This review follows an antibody Fv, one heavy-chain and one light-chain variable domain, designed against a PEGA domain-containing protein from Bacteria candidate phyla; the sequence may be one domain of a longer protein. Every structure and every change in binding described here was computed, not measured in a laboratory.

Target sequence: MIAFGGYSLWLASKNKKKVQAFLDQNPNAAKVYIKNKIGALGSGSLGVYSVDGEARNMVMMFSEGTKTGFYLTPGAHTITVGYQKTRASLVYQSVNTTYEPTELEIEVEAYKTYQLSFNEKEEHFDFEEKN

Starting design, heavy chain and light chain: VH: DVQLQESGPSLVKPSQTLSLTCSVTGDSSNIHVWSWIRKFPGNRLEYMGYVALLGRTRYNPSLKSRISITRDTSKNQYYLDLNSVTTEDTATYYCANNNLDYWGQGTLVTVSA VL: DIVLTQSPATLSVTPGNSVSLSCRASQSIRITLHWYQQKSHESPRLLIKYASTLESGIPSRFSGSGSGTDFTLSINSVETEDFGMYFCQQNLKLTPTFGGGTKLEIK

Modelled complex:
């Protein structure tokens, strides 16, 4: 069993420095929150795999307590996203559903905040400005 | 490096459709939005609109009923159609990326009878 | 629409002297203002982003300042290759707009 405290804190600190350098170079960046779902019947997790063809490790991710998200420069972007949900099975312990990766074309304005979510009923991603 | 090159007719008659092509060569792997900008006589610049890789568009409201921007990603070509042109559409037309830091050389289009 | 007004329209300068070019926005755009140079028969070239950040490869004699509505591009000791048009551009909103330009010409 690996203790996550020291190594995880070091990685979080390194990511914070990378993100701060990005924000220093992009002072008008937009902020996008990722909405995950946790419930009694299961969970849903939204992942951002790429931004403008750049792999996830190049995405300017942030954490604010239990909330996560990423920064984008103003303008249009193409992002690749995915969603996975877990639900109880009648015969087995649980069933994972992994939705096919989807490319979204989105627009963000300078200094604005947005939310990225997945509508499980309609099976599509939603991208909307957050006040 | 990436290179953008505009092409199309240099003379168009009033009421016709102005049709231009932006051909992209070189390493365009980090370009996902293609914009059109025009420069009028007298040096005024106007952003016309864009098309993104999967077909999303945004047009300048001043042009919205007349403009269409499309793409053929297999040819790495991006197209501007401007309908019902008048002499006021005479300009040098440029294609550029989303950040407007890569521009084509521009092509002058004259609208004249 | 956000209107950018550049002044003067034309600026005559002897090489070696310094100049300042003005761009005024019709509403606050914070620091979301960029400067372009366009020489004869060339495409626009980005010089300054976010009001004051020098683009890579641009000579240090170029500098920018301002925020909100009033912005300045400064050229310290103008060189002969600096003559041409200068435009400001904002992208606070999704449709960018440009200023009317300042022509920098030899005196």
């Amino acid at each position: 069993m690996i203790a996550f405290g020291g190594y995880s804190l070091w990685l979080a600190s390194k990511n914070k420095k990378k993100v701060q350098a990005f924000l220093d170079q992009n002072p008008n960046a937009a902020k996008v929150y990722i909405k995950n779902k946790i419930g009694a019947l299961g969970s849903g997790s939204l992942g951002v795999y790429s931004v403008d063809g750049e792999a996830r490790n190049m995405v300017m991710m942030f954490s604010e307590g239990t909330k996560t998200g990423f920064y984008l420069t103003p303008g249009a972007h193409t992002i690749t996203v995915g969603y996975q949900k877990t639900r109880a099975s009648l015969v087995y312990q649980s069933v994972n559903t992994t939705y096919e990766p989807t490319e979204l074309e989105i627009e963000v304005e300078a200094y604005k905040t947005y939310q990225l979510s997945f509508n499980e009923k309609e099976e599509h991603f939603d991208f909307e400005e957050k006040n | 490096d990436v290179q953008l090159q505009e092409s199309g007719p240099s003379l168009v008659k009033p009421s016709q459709t102005l049709s231009l092509t932006c051909s992209v060569t070189g390493d365009s792997s980090n370009i996902h939005v293609w914009s059109w900008i025009r420069k009028f006589p007298g040096n005024r610049l106007e952003y016309m609109g864009y098309v993104a890789l999967l077909g999303r568009t945004r047009y300048n409201p001043s042009l919205k009923s007349r403009i269409s921007i499309t793409r053929d990603t297999s040819k790495n070509q991006y197209y501007l159609d401007l309908n019902s042109v008048t002499t006021e559409d005479t300009a040098t037309y440029y294609c550029a990326n989303n950040n407007l830091d890569y521009w084509g050389q521009g092509t002058l289009v004259t609208v004249s009878a | 629409d956000i209107v950018l007004t550049q002044s003067p329209a034309t600026l005559s300068v002897t090489p070696g002297n310094s100049v300042s070019l003005s761009c005024r926005a019709s509403q606050s755009i914070r620091i979301t203002l960029h400067w372009y140079q366009q020489k004869s028969h060339e495409s626009p070239r980005l010089l300054i982003k976010y009001a004051s950040t020098l683009e890579s490869g641009i000579p240090s004699r170029f500098s920018g300042s301002g925020s909100g509505t009033d912005f300045t591009l400064s050229i310290n000791s103008v060189e002969t290759e600096d003559f041409g048009m200068y435009f400001c551009q904002q992208n606070l909103k999704l449709t960018p707009t440009f200023g009317g330009g300042t022509k920098l010409e030899i005196k």

Residues are numbered sequentially along each chain. In the starting model, the heavy chain covered a strand of the target rich in acidic residues. Its CDR-H2 ran along target Glu105, with backbone hydrogen bonds from Leu53, Leu54, Gly55 and Arg56, while the side chains of Arg56 and Arg58 formed salt bridges with target Glu107. In CDR-H1, Val33 rested against target Ala76, and the side chain of His32 hydrogen-bonded to the backbone of target Asp52. The light chain sat over two loops: Ile31 and Tyr50 lay on the stretch around target Pro27, and Arg30 and Leu92 lay against target Tyr111. One blemish was light-chain Lys93, close to the like-charged target Lys112.

The first step made two heavy-chain mutations together: threonine in place of Val33 in CDR-H1, and leucine in place of Arg56 in CDR-H2. The pair was predicted to bind more tightly than the starting design and became the incumbent. Thr33 kept the contact with target Ala76. Leu56 gave up the salt bridge with target Glu107 but kept its backbone hydrogen bond to Glu105 and still lay against both glutamates. Perhaps an uncharged side chain, with less water to shed, made up for the lost charge pair, but the two mutations were not separated, so neither can claim the gain.

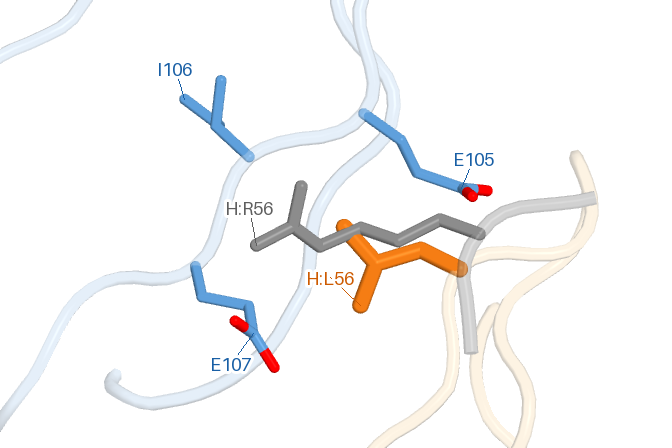
Close-up of leucine in place of heavy-chain Arg56, with the old side chain gray, the new one orange, and target Glu105, Ile106 and Glu107 blue. Each close-up shows one of several predicted models, with close polar atoms joined by dashes; only those that persist from model to model count as bonds in the text.

The next step returned to the same position with phenylalanine in place of heavy-chain Leu56. It was predicted to bind more weakly, and the incumbent stayed. The antibody shifted to a different pose, in which Phe56 touched target Asp24 and Gln25 instead of Glu105 and Glu107. The larger aromatic ring probably did not fit where leucine had.

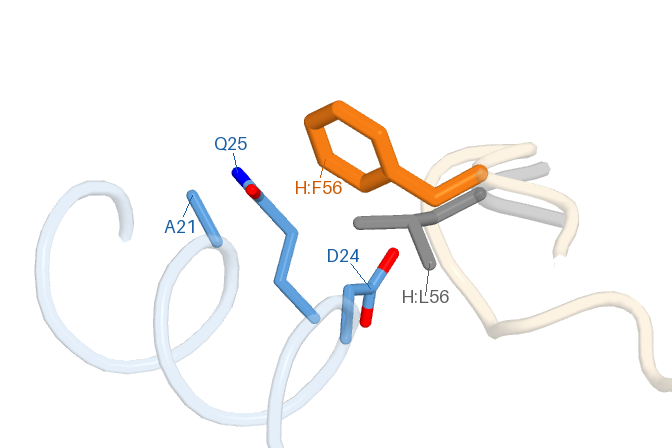
Close-up of phenylalanine in place of heavy-chain Leu56, with the old binder laid onto the new pose and target Ala21, Asp24 and Gln25 shown.

Attention then moved to the light chain, with tryptophan in place of Arg30 in CDR-L1. This mutation was expected to reduce affinity greatly, and it was not kept. Arg30 had lain against target Tyr111; with tryptophan there, the model could no longer place the antibody with any confidence. Tryptophan is aromatic and could in principle stack on a tyrosine, so the loss of arginine's positive charge may have mattered more.

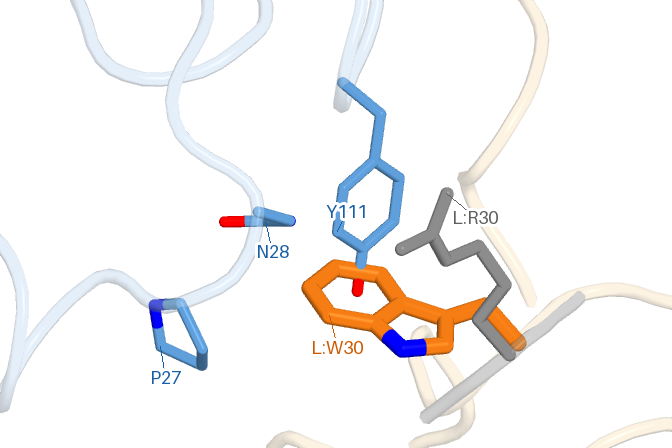
Close-up of tryptophan in place of light-chain Arg30, laid onto the earlier design's pose, with target Pro27, Asn28 and Tyr111 shown.

The same position was tried again with glutamate in place of light-chain Arg30. Here too came a large predicted loss, and the incumbent was unchanged. The contact with target Tyr111 could not be relied on, because the binding pose again became uncertain. Glutamate reverses the charge, which fits the idea that a positive side chain is favored here.

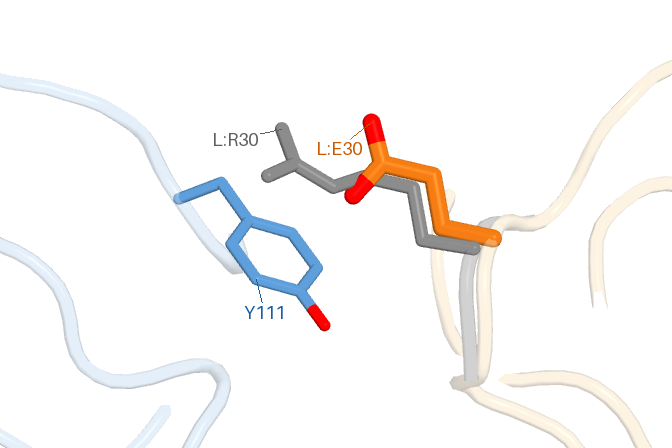
Close-up of glutamate in place of light-chain Arg30, laid onto the earlier design's pose, with target Tyr111 shown.

Back in CDR-H1, this step put glycine in place of heavy-chain Thr33. The variant was predicted to bind far worse than the incumbent, which was retained. Thr33 had rested on target Ala76. Glycine has no side chain to fill that space and makes a loop more flexible, a likely reason why the model lost its confident placement.

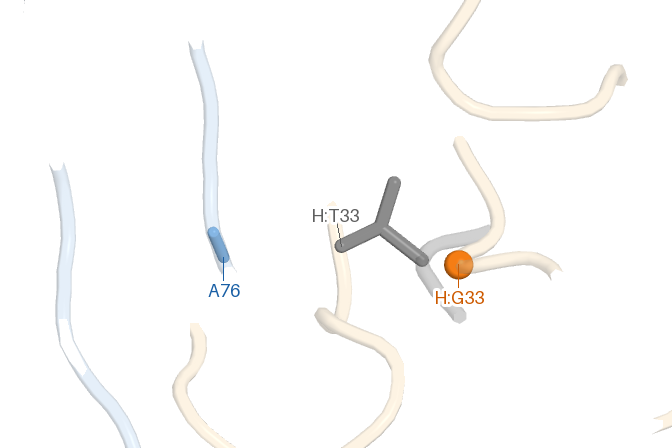
Close-up of glycine in place of heavy-chain Thr33, laid onto the earlier design's pose, with target Ala76 shown.

The following step placed arginine in place of heavy-chain Leu53 in CDR-H2. It was expected to be a stronger binder and became the new incumbent. The listed contact did not change: residue 53 made a backbone hydrogen bond to target Glu105 before and after. The gain therefore probably came from the side chain, whose positive charge suits a neighborhood containing target Asp52, Glu103 and Glu105.

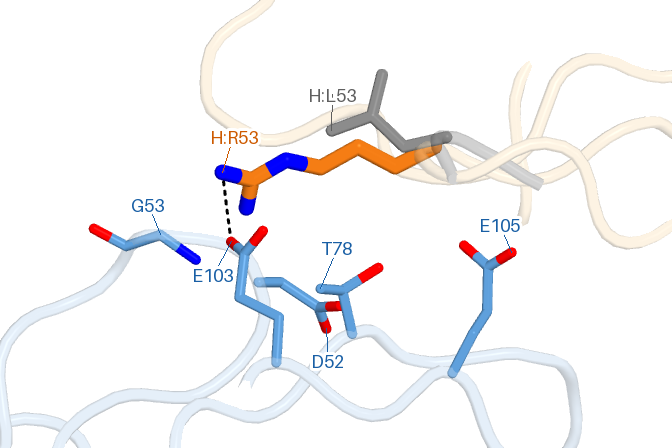
Close-up of arginine in place of heavy-chain Leu53, with target Asp52, Gly53, Thr78, Glu103 and Glu105 shown.

CDR-H3 was tested with tyrosine in place of heavy-chain Asn99. Affinity was expected to fall sharply, so the mutation was dropped. Asn99 had no steady contact with the target, yet the tyrosine variant gave no trustworthy pose. The contacts do not explain this; the much larger side chain may have disturbed the packing around it.

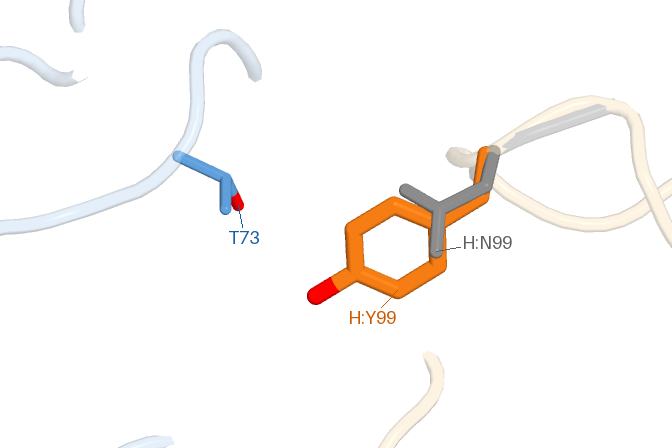
Close-up of tyrosine in place of heavy-chain Asn99, laid onto the earlier design's pose, with target Thr73 shown.

In CDR-L3, valine in place of light-chain Leu92 came next. Predicted binding was about the same, and the incumbent stayed. Leu92 had packed against target Tyr111; Val92 instead formed a backbone-to-backbone hydrogen bond with target Ala110, while heavy-chain Leu54 picked up a contact with Glu103. The shorter side chain's lost packing seems to have been roughly balanced by these gains.

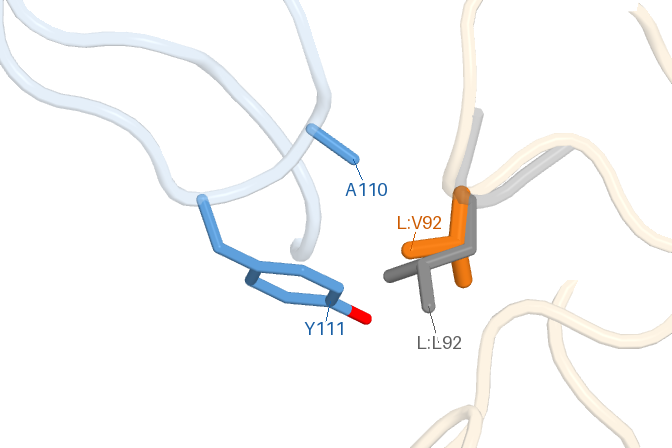
Close-up of valine in place of light-chain Leu92, with target Ala110 and Tyr111 shown.

A step at the edge of CDR-H1 put valine in place of heavy-chain Ser28. This variant was predicted to bind worse and was set aside. Neither side chain had a steady contact with the target, so the interface offers no explanation. Exposing a water-avoiding side chain in place of a polar one is a possible cause.

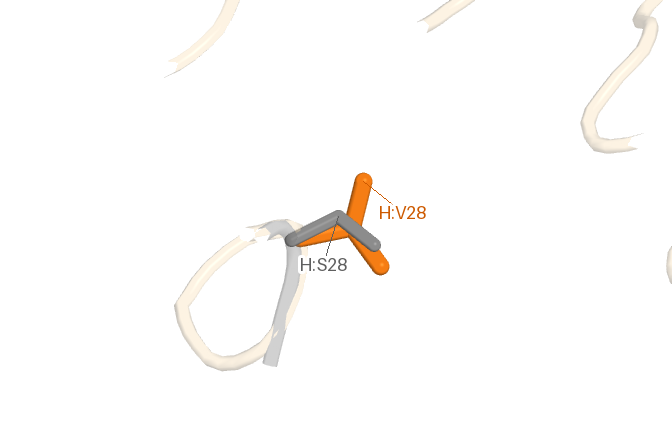
Close-up of valine in place of heavy-chain Ser28, where no target residue is close enough to be drawn.

The light chain's CDR-L1 was then given serine in place of Thr32. A predicted gain followed, and this design became the incumbent. Thr32 had hydrogen-bonded to target Tyr111, whereas Ser32 bonded to target Asn28. Around it, Ile31 gained a backbone hydrogen bond to Tyr111 and Asn91 gained one to Asn28, while Tyr50 lost its own bond to Asn28. Serine keeps the hydroxyl group but is smaller, which may have let the loop settle closer.

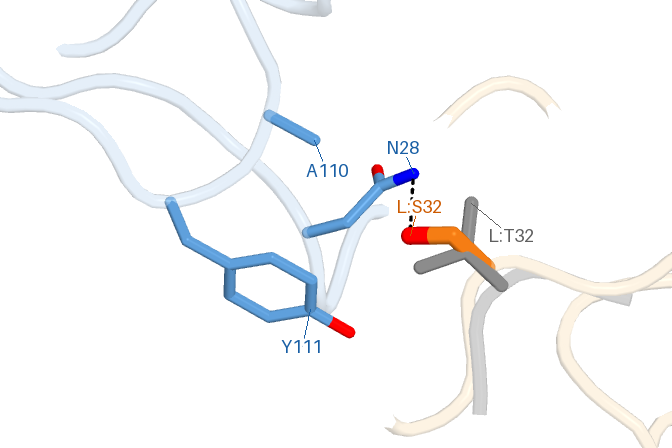
Close-up of serine in place of light-chain Thr32, with target Asn28, Ala110 and Tyr111 shown.

Serine was also tried in place of light-chain Tyr50 in CDR-L2. The change made little difference to predicted affinity, and the incumbent was kept. Tyr50 had lain across target Asn26, Pro27 and Asn28; Ser50 touched only Pro27. Light-chain Lys49, however, gained a side-chain hydrogen bond to the backbone of target Gln25, which may have offset the lost aromatic surface.

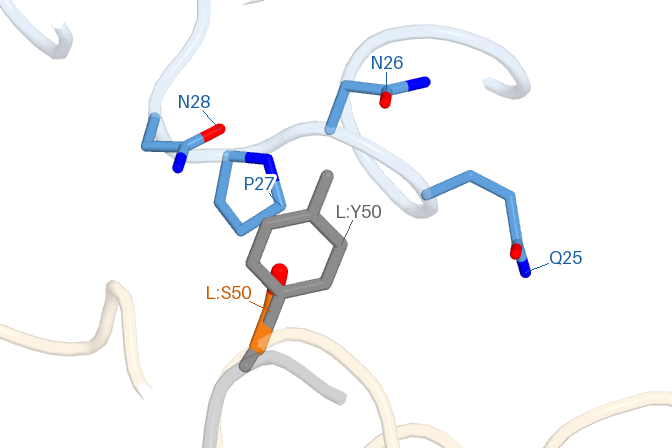
Close-up of serine in place of light-chain Tyr50, with target Gln25, Asn26, Pro27 and Asn28 shown.

On the heavy chain, asparagine in place of Gly55 in CDR-H2 was predicted to bind about as well as the incumbent, which was not replaced. The backbone hydrogen bond to target Glu105 was present in both models. Since the backbone made that contact, the added polar side chain probably had little to contribute.

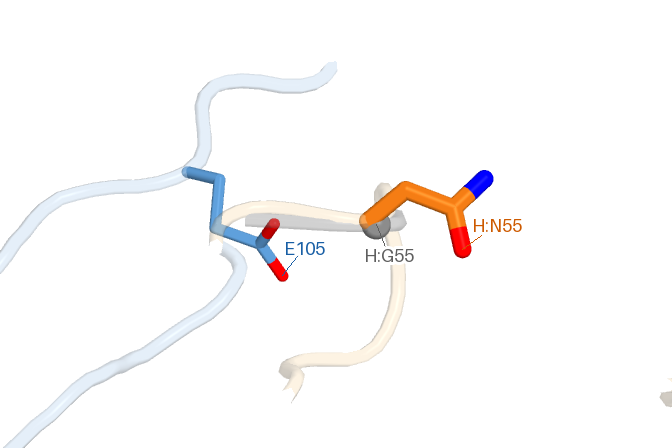
Close-up of asparagine in place of heavy-chain Gly55, with target Glu105 shown.

One position along, tyrosine took the place of heavy-chain Leu54. It was expected to be a weaker binder, and the incumbent stood. Tyr54 kept the contacts with target Thr78, Glu103 and Glu105 and even added a hydrogen bond to Glu103. But neighboring heavy-chain Arg53 lost its contact with target Asp52, including a hydrogen bond to that residue's backbone. The bulkier ring may have crowded the arginine away.

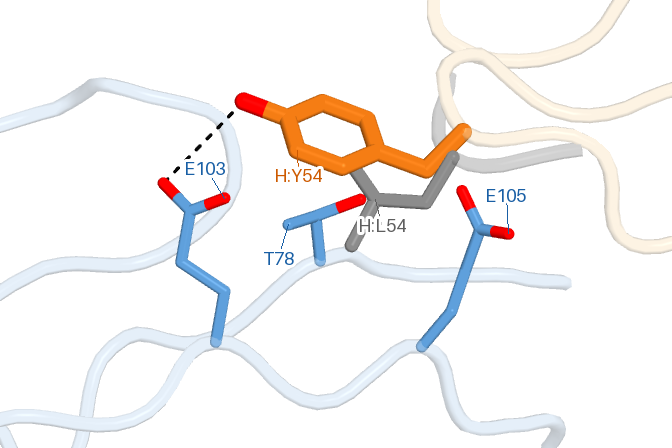
Close-up of tyrosine in place of heavy-chain Leu54, with target Thr78, Glu103 and Glu105 shown.

Another step combined lysine in place of heavy-chain Ala52 with tyrosine in place of light-chain Leu92. Together they brought a large predicted loss, and the incumbent was kept. Lys52 formed a salt bridge with target Asp52 and hydrogen bonds to His77 and to the backbone of Ala76, and Tyr92 still packed on target Tyr111. Meanwhile heavy-chain His32 lost its packing on Asp52, and Thr33 and Tyr50 lost theirs on Ala76. The long, charged lysine may have displaced that packing, but the pair was never split, so the blame cannot be assigned.

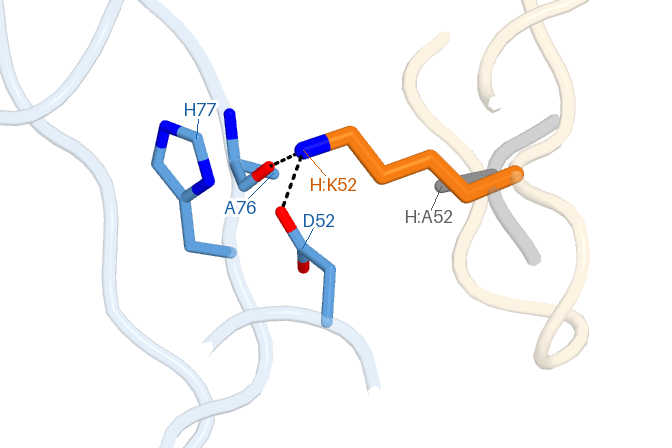
Close-up of lysine in place of heavy-chain Ala52, with the old binder laid onto the new pose and target Asp52, Ala76 and His77 shown.

The overall best design was therefore the one reached with serine at light-chain position 32. It carries that mutation along with heavy-chain Thr33, Arg53 and Leu56, and was predicted to bind far more tightly than the starting design.

Best design, heavy chain and light chain: VH: DVQLQESGPSLVKPSQTLSLTCSVTGDSSNIHTWSWIRKFPGNRLEYMGYVARLGLTRYNPSLKSRISITRDTSKNQYYLDLNSVTTEDTATYYCANNNLDYWGQGTLVTVSA VL: DIVLTQSPATLSVTPGNSVSLSCRASQSIRISLHWYQQKSHESPRLLIKYASTLESGIPSRFSGSGSGTDFTLSINSVETEDFGMYFCQQNLKLTPTFGGGTKLEIK

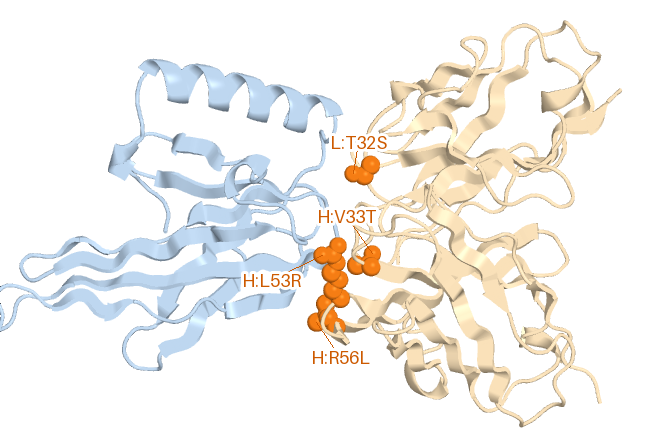
The whole final complex, with the target pale blue, the binder pale orange, and the side chains that differ from the start shown as orange spheres.

For this target, the predictions favor a heavy chain whose CDR-H2 runs along target Glu105, held by backbone hydrogen bonds from positions 53 to 56. Arginine at 53 suits the acidic surroundings, and leucine at 54 was preferred to tyrosine. At 56, leucine was preferred to phenylalanine; its advantage over arginine is less certain, because that change came with another. Position 55 accepted glycine or asparagine. In CDR-H1, position 33 needs a small side chain against target Ala76, but not glycine; whether threonine beats valine was not isolated.

On the light chain, the predictions favor keeping arginine at 30, near target Tyr111, and serine over threonine at 32, near target Asn28. Position 50 tolerated tyrosine or serine, and position 92 leucine or valine. What to avoid is bulk or lost charge at these sensitive points, and also changes away from the contacts, such as tyrosine at heavy-chain 99 or valine at 28. Lysine at heavy-chain 52 and tyrosine at light-chain 92 call for caution, since they were tried only together.